# Optimizing a nanobody against a DUF2249 domain-containing protein

The target is a bacterial DUF2249 domain-containing protein.

Target sequence: MSDPVATVVLDVSSLPAPEPFERIIAALSELSPEGCLRVEHRREPFPLYPFLERAGYSWSVQRASQPMDPAIVLLIWKNPTAGSVRP

Starting nanobody, numbered sequentially along the chain as shown: QVQLVESGGGLVQPRGSLRLSCAASGFTSRIYQVSWYRQAPGKEREMVSTILGKGGNTNYSDSVKGRFTISRDNAKNTVYLHMNSLKPEDTAVYYCNALLLFGDPWGQGTQVTVSS

Co-folded model of the target and the binder:
């Protein structure tokens, strides 16, 4: 099972809290139903995950494997609509 | 903390129109989504309409499509439900709901009654 390809990229790795959350939520509210948001972050945004569930998103988290990579890459995409197996 | 206050309900004749307002106040974090729901006596609460972000994406239940319009006034931090061609089956308490990073508050509701 592979993650979707990002259609929008958002780098919040240099922003102080709570600005990354505000930017991510704004980007998600404008994301197309078929889109995938890639978030580049300096640390895992644990408080975001319950919101993603309530708003009907799936996501994946990838930690840096090399020094020049972002510490955290978060991919976020909308759950399938009513014709799909998932809720 | 965010508080939602609905207003604009009342008694209206069939085929009439009404505009409901949902005003957000308090220490407001970014609102991802505002939705209108309604609950008629003896029935389950049902979704009426949803608006995301600054007003780009909207959605409507089949029972209200073409008759109701949801909109947002960003300057007033207020979401409206414009209800046209009202029918007796639209009689219900109408509630607004918001999705935030932390929490999904509800308003107390406003009564809409459509009768002859």
């Amino acid at each position: 099972m592979s993650d979707p390809v990002a259609t929008v990229v958002l780098d919040v790795s240099s922003l102080p809290a709570p600005e990354p959350f505000e930017r991510i939520i704004a980007a998600l509210s404008e994301l197309s139903p078929e889109g995938c948001l890639r978030v580049e972050h300096r640390r895992e945004p644990f408080p975001l995950y319950p919101f993603l569930e309530r708003a009907g998103y799936s996501w994946s988290v990838q930690r840096a494997s090399q020094p020049m990579d972002p510490a955290i890459v978060l991919l976020i995409w909308k759950n399938p609509t009513a014709g799909s197996v998932r809720p | 903390q965010v508080q939602l206050v609905e207003s604009g309900g009342g008694l209206v004749q069939p085929r009439g129109s009404l505009r409901l307002s949902c005003a957000a106040s308090g220490f407001t974090s970014r609102i991802y989504q505002v939705s209108w729901y309604r609950q008629a006596p003896g029935k389950e609460r049902e979704m009426v309409s949803t608006i995301l972000g600054k007003g780009g994406n909207t959605n409507y239940s089949d029972s209200v499509k073409g008759r109701f319009t949801i909109s947002r006034d960003n300057a007033k931090n207020t979401v409206y439900l414009h209800m046209n061609s009202l029918k007796p089956e639209d009689t219900a308490v109408y509630y607004c709901n918001a999705l935030l990073l932390f929490g999904d508050p509800w308003g107390q509701g406003t009564q809409v009654t459509v009768s002859s």

Every structure and every effect described here is computed from modelled interfaces; none has been measured at the bench.

## 1. Positions 52, 53 and 99

The first design carries p.Leu52Gly + p.Gly53Arg + p.Leu99Ile. In the starting nanobody, Leu52 and Gly53 in CDR2 only graze the target's Ser29, while Leu99 in CDR3 packs against the target's Ala55.

Predicted affinity decreases sharply, and the starting nanobody remains the incumbent. The model no longer settles on a reliable binding arrangement, so there are no new contacts to read. Glycine removes the side chain at 52 and arginine brings bulk and charge to 53, either of which may hurt, but the three replacements cannot be separated.

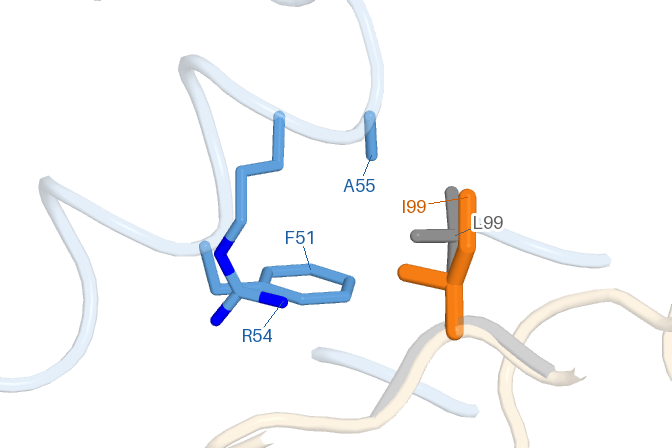
Close-up of p.Leu99Ile near target residues Phe51, Arg54 and Ala55, with the old side chain in gray, the new one in orange and the target in blue. Only one of the repeated predictions is pictured each time, with dashes for its possible hydrogen bonds; a bond that most other predictions lack is treated as absent in the text.

## 2. Positions 30, 102 and 104

This design combines p.Arg30Pro + p.Phe102Leu + p.Asp104Ser. Arg30, in CDR1, forms a salt bridge with the target's Glu22, hydrogen-bonds to that residue's backbone and packs on Ile25 and Ala26. In CDR3, Phe102 packs on the target's Pro47, and Asp104 lightly touches its Arg54.

The result is a large drop: predicted affinity decreases, and the incumbent stays. No trustworthy placement of the binder emerges. Proline cannot replace arginine's positive charge opposite Glu22, which is a likely contributor, though the other two replacements may matter as much.

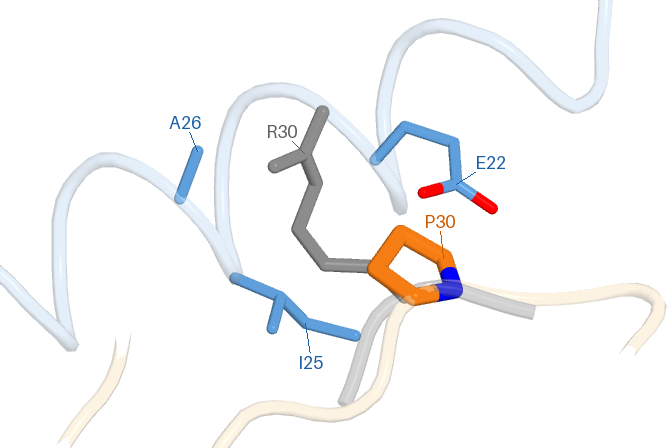
Close-up of p.Arg30Pro, laid onto the earlier design's pose, with target residues Glu22, Ile25 and Ala26.

## 3. Positions 52, 101 and 103

Here the replacements are p.Leu52His + p.Leu101Tyr + p.Gly103Asp. Leu52 still only brushes the target's Ser29. Leu101 is buried in CDR3's main hydrophobic contact, against the target's Phe21, Ile25, Leu48 and Phe51, and its backbone hydrogen-bonds to Arg54. Gly103 also makes a backbone hydrogen bond to Arg54.

Again predicted affinity decreases by a wide margin, and the incumbent is unchanged. The modelled interface is too uncertain to yield contacts. Tyrosine may be too large and too polar for the greasy surroundings of Leu101, but this trio does not isolate it.

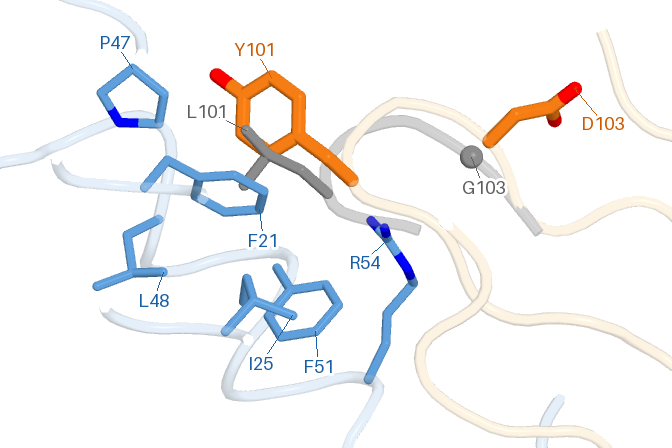
Close-up of p.Leu101Tyr and p.Gly103Asp with target residues Phe21, Ile25, Pro47, Leu48, Phe51 and Arg54.

## 4. Positions 32, 57 and 103

The next design has p.Tyr32Leu + p.Asn57Tyr + p.Gly103Asn. Tyr32 in CDR1 packs across the target's Ile25, Leu28, Ser29, Phe51, Ala55 and Tyr57, and hydrogen-bonds to that Tyr57. The binder's Asn57, in CDR2, merely skims the target's Ser29 and Leu31. Gly103 offers its backbone hydrogen bond to Arg54.

Predicted affinity increases, and this design becomes the incumbent. Leu32 keeps a smaller contact, on Leu28, Ser29 and Phe51. The binder's Tyr57 now packs on the target's Leu31, Ser32 and Pro33, whereas Asn103 just touches Arg54. Elsewhere, Lys54 packs on Ser29 and Asp104 gains a salt bridge with Arg54, while Leu101 loses Ile25. The new aromatic contact at 57 plausibly helps, but the credit belongs to the set.

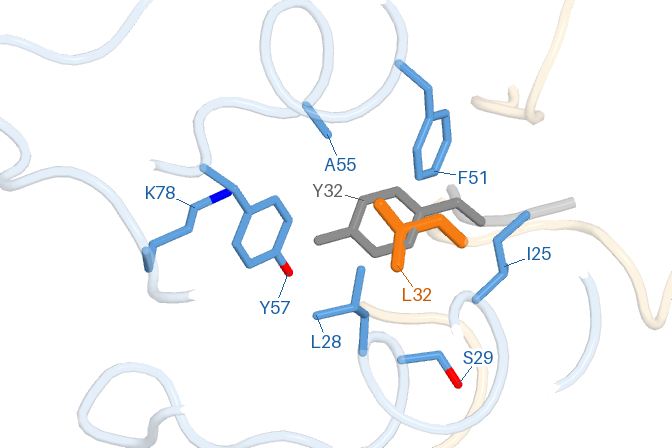
Close-up of p.Tyr32Leu with target residues Ile25, Leu28, Ser29, Phe51, Ala55, Tyr57 and Lys78.

## 5. Position 100

A single replacement is made to the new incumbent: p.Leu100Tyr. Leu100 sits in CDR3, and its recorded role is a backbone hydrogen bond to the target's Arg54.

Predicted affinity decreases strongly, so the incumbent holds. The binding arrangement is no longer predicted reliably. Since the known contact comes from the backbone, it does not explain why the side chain matters; tyrosine's extra bulk is one possibility.

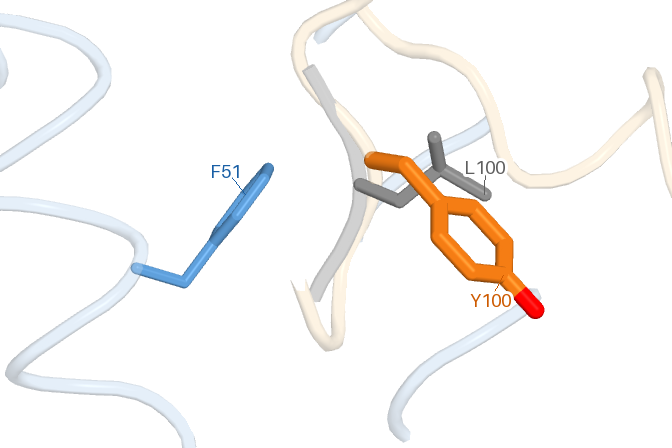
Close-up of p.Leu100Tyr beside target residue Phe51.

## 6. Positions 52, 101 and 104

This design brings together p.Leu52Val + p.Leu101Glu + p.Asp104Tyr. In the incumbent, Leu52 packs on the target's Ser29. Leu101 packs on Phe21, Leu48 and Phe51 and keeps its backbone hydrogen bond to Arg54, with which Asp104 forms a salt bridge.

The incumbent survives, as predicted affinity decreases dramatically. No dependable contacts remain to describe. Glutamate would put a negative charge among hydrophobic target residues, a probable penalty, although losing Asp104's charge could also contribute.

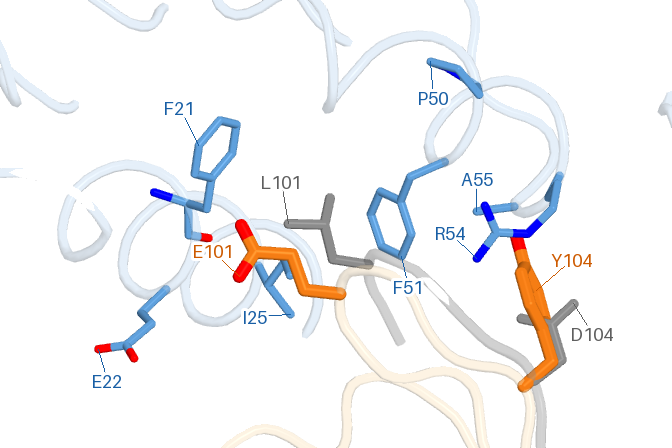
Close-up of p.Leu101Glu and p.Asp104Tyr, laid onto the earlier design's pose, with target residues including Phe21, Ile25, Phe51 and Arg54.

## 7. Position 32

Only p.Leu32Val is introduced. Leu32, in CDR1, packs on the target's Leu28, Ser29 and Phe51.

For so small a change, the effect is severe: predicted affinity decreases sharply and the incumbent stays in place. The model loses confidence in where the binder sits. Valine is also hydrophobic but smaller, so it may fill this site less well; the contacts do not account for the size of the drop.

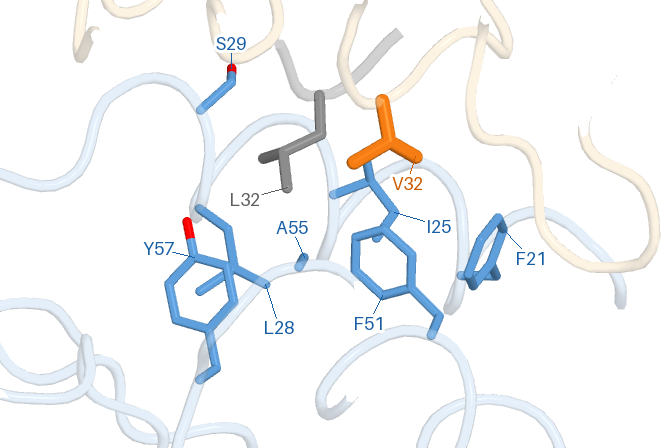
Close-up of p.Leu32Val with target residues Phe21, Ile25, Leu28, Ser29, Phe51, Ala55 and Tyr57.

## 8. Positions 55, 99 and 100

The replacements are p.Gly55Tyr + p.Leu99Trp + p.Leu100Asp. Gly55, in CDR2, shares a backbone-to-backbone hydrogen bond with the target's Ser29. In CDR3, Leu99 packs on Phe51 and Ala55 of the target, and Leu100 has its backbone hydrogen bond to Arg54.

Predicted affinity decreases greatly, leaving the incumbent as it was. A convincing interface is not recovered. Large aromatic side chains at 55 and 99 may crowd close contacts, but the design cannot say which replacement does the damage.

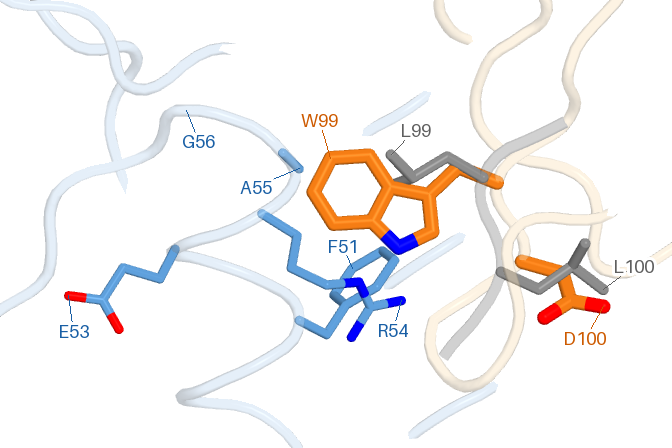
Close-up of p.Leu99Trp and p.Leu100Asp, laid onto the earlier design's pose, with target residues Phe51, Glu53, Arg54, Ala55 and Gly56.

## 9. Positions 100, 101 and 104

Three CDR3 residues change: p.Leu100Met + p.Leu101Ile + p.Asp104Arg. Leu100 and Leu101 both hydrogen-bond through their backbones to the target's Arg54. Leu101 also packs on Phe21, Leu48 and Phe51, and Asp104 has its salt bridge to Arg54.

The incumbent is retained because predicted affinity decreases by a large amount. The new arrangement cannot be modelled confidently. The arginine at 104 would face the target's Arg54 with like charge, so repulsion is a reasonable suspect; the two hydrophobic replacements remain untested on their own.

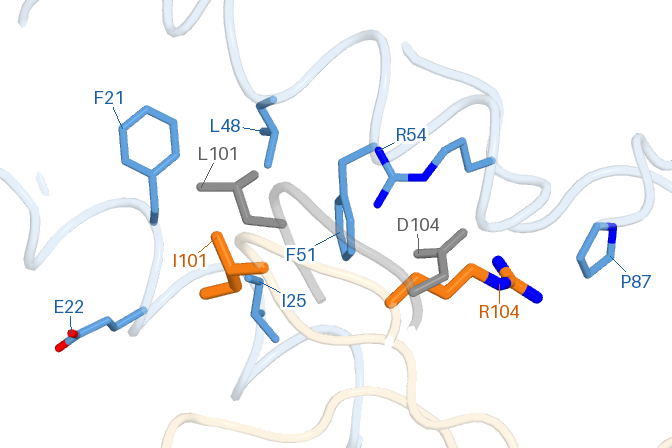
Close-up of p.Leu101Ile and p.Asp104Arg, laid onto the earlier design's pose, with target residues including Phe21, Leu48, Phe51 and Arg54.

## 10. Positions 32 and 52

This design pairs p.Leu32Val + p.Leu52Lys. Leu32 packs on the target's Leu28, Ser29 and Phe51, and Leu52 packs on Ser29.

Predicted affinity decreases markedly, and the incumbent is kept. As with p.Leu32Val alone, no reliable interface appears. That replacement is therefore enough to explain the loss, and the pair says little about lysine at 52.

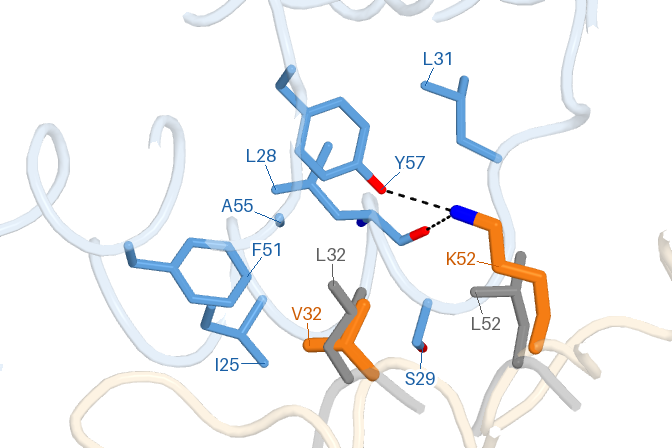
Close-up of p.Leu32Val and p.Leu52Lys with target residues Ile25, Leu28, Ser29, Leu31, Phe51, Ala55 and Tyr57.

## 11. Position 32

The lone replacement is p.Leu32Ile, at the CDR1 residue that packs on the target's Leu28, Ser29 and Phe51.

Once more, predicted affinity decreases sharply and the incumbent stands. The binder's placement becomes unreliable. Isoleucine matches leucine in size and hydrophobic character, so neither property explains the result; side-chain shape may matter, but the contacts do not settle it.

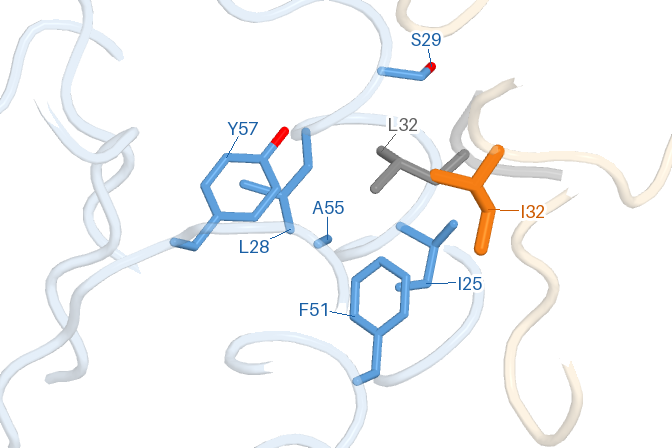
Close-up of p.Leu32Ile with target residues Ile25, Leu28, Ser29, Phe51, Ala55 and Tyr57.

## 12. Position 52

Now p.Leu52Ile is made alone. Leu52, in CDR2, packs on the target's Ser29.

Predicted affinity decreases, again by a large margin, and the incumbent does not change. No firm set of contacts can be assigned. With size and hydrophobicity preserved, the modest contact to Ser29 gives no clear reason for such a loss.

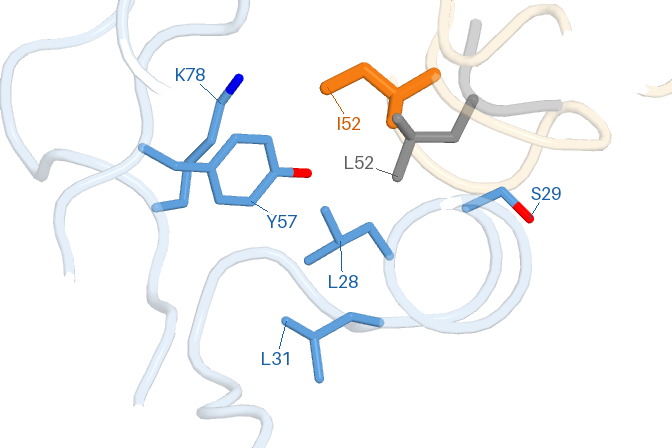
Close-up of p.Leu52Ile with target residues Leu28, Ser29, Leu31, Tyr57 and Lys78.

## 13. Positions 30 and 53

The design combines p.Arg30Ser + p.Gly53Ile. Arg30 in CDR1 holds a salt bridge with the target's Glu22, and Gly53 in CDR2 touches Ser29 only lightly.

Predicted affinity increases, making this the new incumbent. Ser30 now scarcely contacts the target's Ile25, but Ile53 makes a backbone hydrogen bond to Ser29. Leu32 gains a backbone hydrogen bond to Ser29 as well, and Lys54 packs on Ala26. The added contacts around Ser29 may outweigh the lost salt bridge, though the pair leaves each replacement's share unknown.

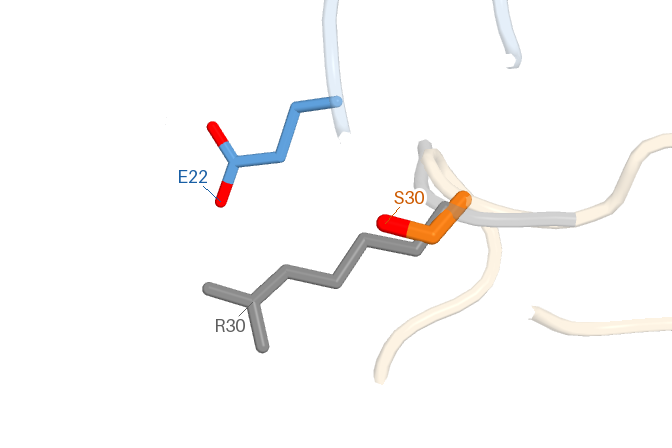
Close-up of p.Arg30Ser beside target residue Glu22.

## 14. Positions 55 and 101

Next come p.Gly55Arg + p.Leu101Phe. Gly55 has the backbone-to-backbone hydrogen bond with the target's Ser29. Leu101 packs on Phe21, Ile25, Leu48 and Phe51, with its backbone hydrogen-bonded to Arg54.

Predicted affinity decreases steeply, and the incumbent remains. The model offers no credible interface. Both replacements add considerable bulk to residues in close contact with the target, which may be the problem, but neither is isolated.

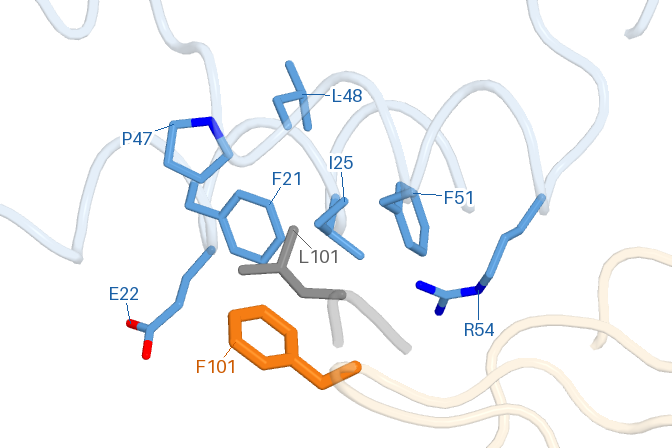
Close-up of p.Leu101Phe with target residues Phe21, Glu22, Ile25, Pro47, Leu48, Phe51 and Arg54.

## 15. Position 52

One residue changes in this design: p.Leu52Tyr. As before, Leu52 packs on the target's Ser29 from CDR2.

Predicted affinity increases, and the design takes over as the incumbent. Tyr52 keeps the packing on Ser29 and adds a hydrogen bond to the target's Lys78, while Leu99 loses its contact with Phe51. Tyrosine's polar hydroxyl, absent from leucine, probably makes the new bond possible.

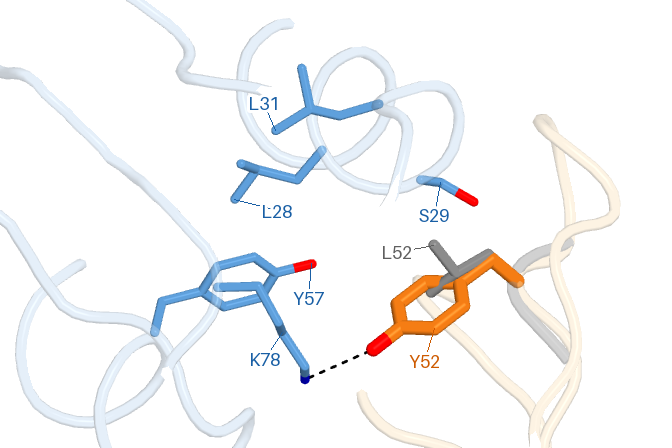
Close-up of p.Leu52Tyr with target residues Leu28, Ser29, Leu31, Tyr57 and Lys78.

## 16. Positions 55 and 101

This design contains p.Gly55Tyr + p.Leu101Tyr. Gly55 shares its backbone hydrogen bond with the target's Ser29, and Leu101 occupies the hydrophobic site formed by Phe21, Ile25, Leu48 and Phe51 while its backbone bonds to Arg54.

Predicted affinity decreases heavily, so the incumbent is not displaced. Its interface has no confidently modelled counterpart here. Added bulk at both positions is a plausible cause, with the individual contributions unresolved.

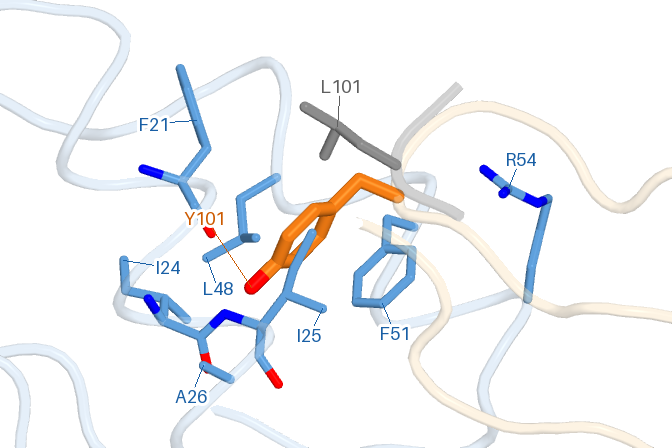
Close-up of p.Leu101Tyr, laid onto the earlier design's pose, with target residues including Phe21, Ile25, Leu48, Phe51 and Arg54.

## The resulting nanobody

The best design overall is the one reached with p.Leu52Tyr. It also carries p.Arg30Ser, p.Tyr32Leu, p.Gly53Ile, p.Asn57Tyr and p.Gly103Asn, and its predicted affinity is far higher than that of the starting nanobody.

Final nanobody sequence: QVQLVESGGGLVQPRGSLRLSCAASGFTSSILQVSWYRQAPGKEREMVSTIYIKGGYTNYSDSVKGRFTISRDNAKNTVYLHMNSLKPEDTAVYYCNALLLFNDPWGQGTQVTVSS

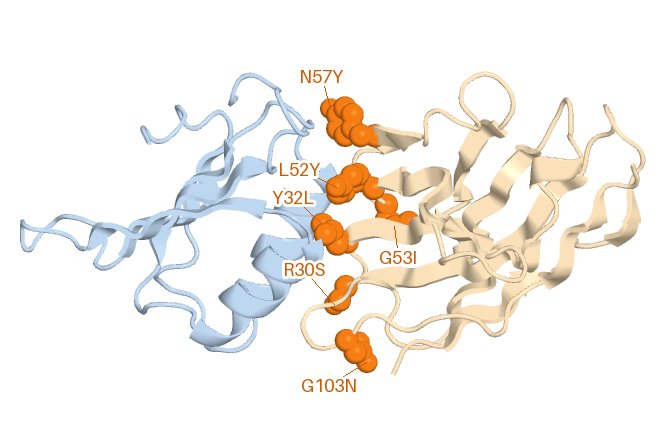
The whole final complex, with the target in pale blue, the binder in pale orange and the side chains that differ from the start as orange spheres.

## What this target wants from a binder

The predictions favor a hydrophobic CDR3 anchor. Leu101 fills the site lined by the target's Phe21, Ile25, Leu48 and Phe51, and every design that replaces it fares much worse, though always alongside other replacements. Leucine is the safe choice there. Leu100 should also stay: tyrosine alone is heavily penalized. Phe102, packed on the target's Pro47, and Leu99, packed on Ala55, are sensible to keep, with less certainty.

Around the target's Ser29, the predictions favor Leu32 over valine or isoleucine, both of which fail alone. They favor tyrosine at 52, where it can also reach Lys78, and disfavor isoleucine there. Gly55 is best left without a side chain, since the designs that add one all do badly, albeit in combinations. Ile53 and the binder's Tyr57, which packs on the target's Leu31, Ser32 and Pro33, both belong to improved sets, so their separate value is unproven.

Charge deserves care. The salt bridge from Arg30 to the target's Glu22 appears dispensable when Ile53 is introduced with Ser30. Near the target's Arg54, a positive charge at 104 is best avoided, though that advice rests on a combined design.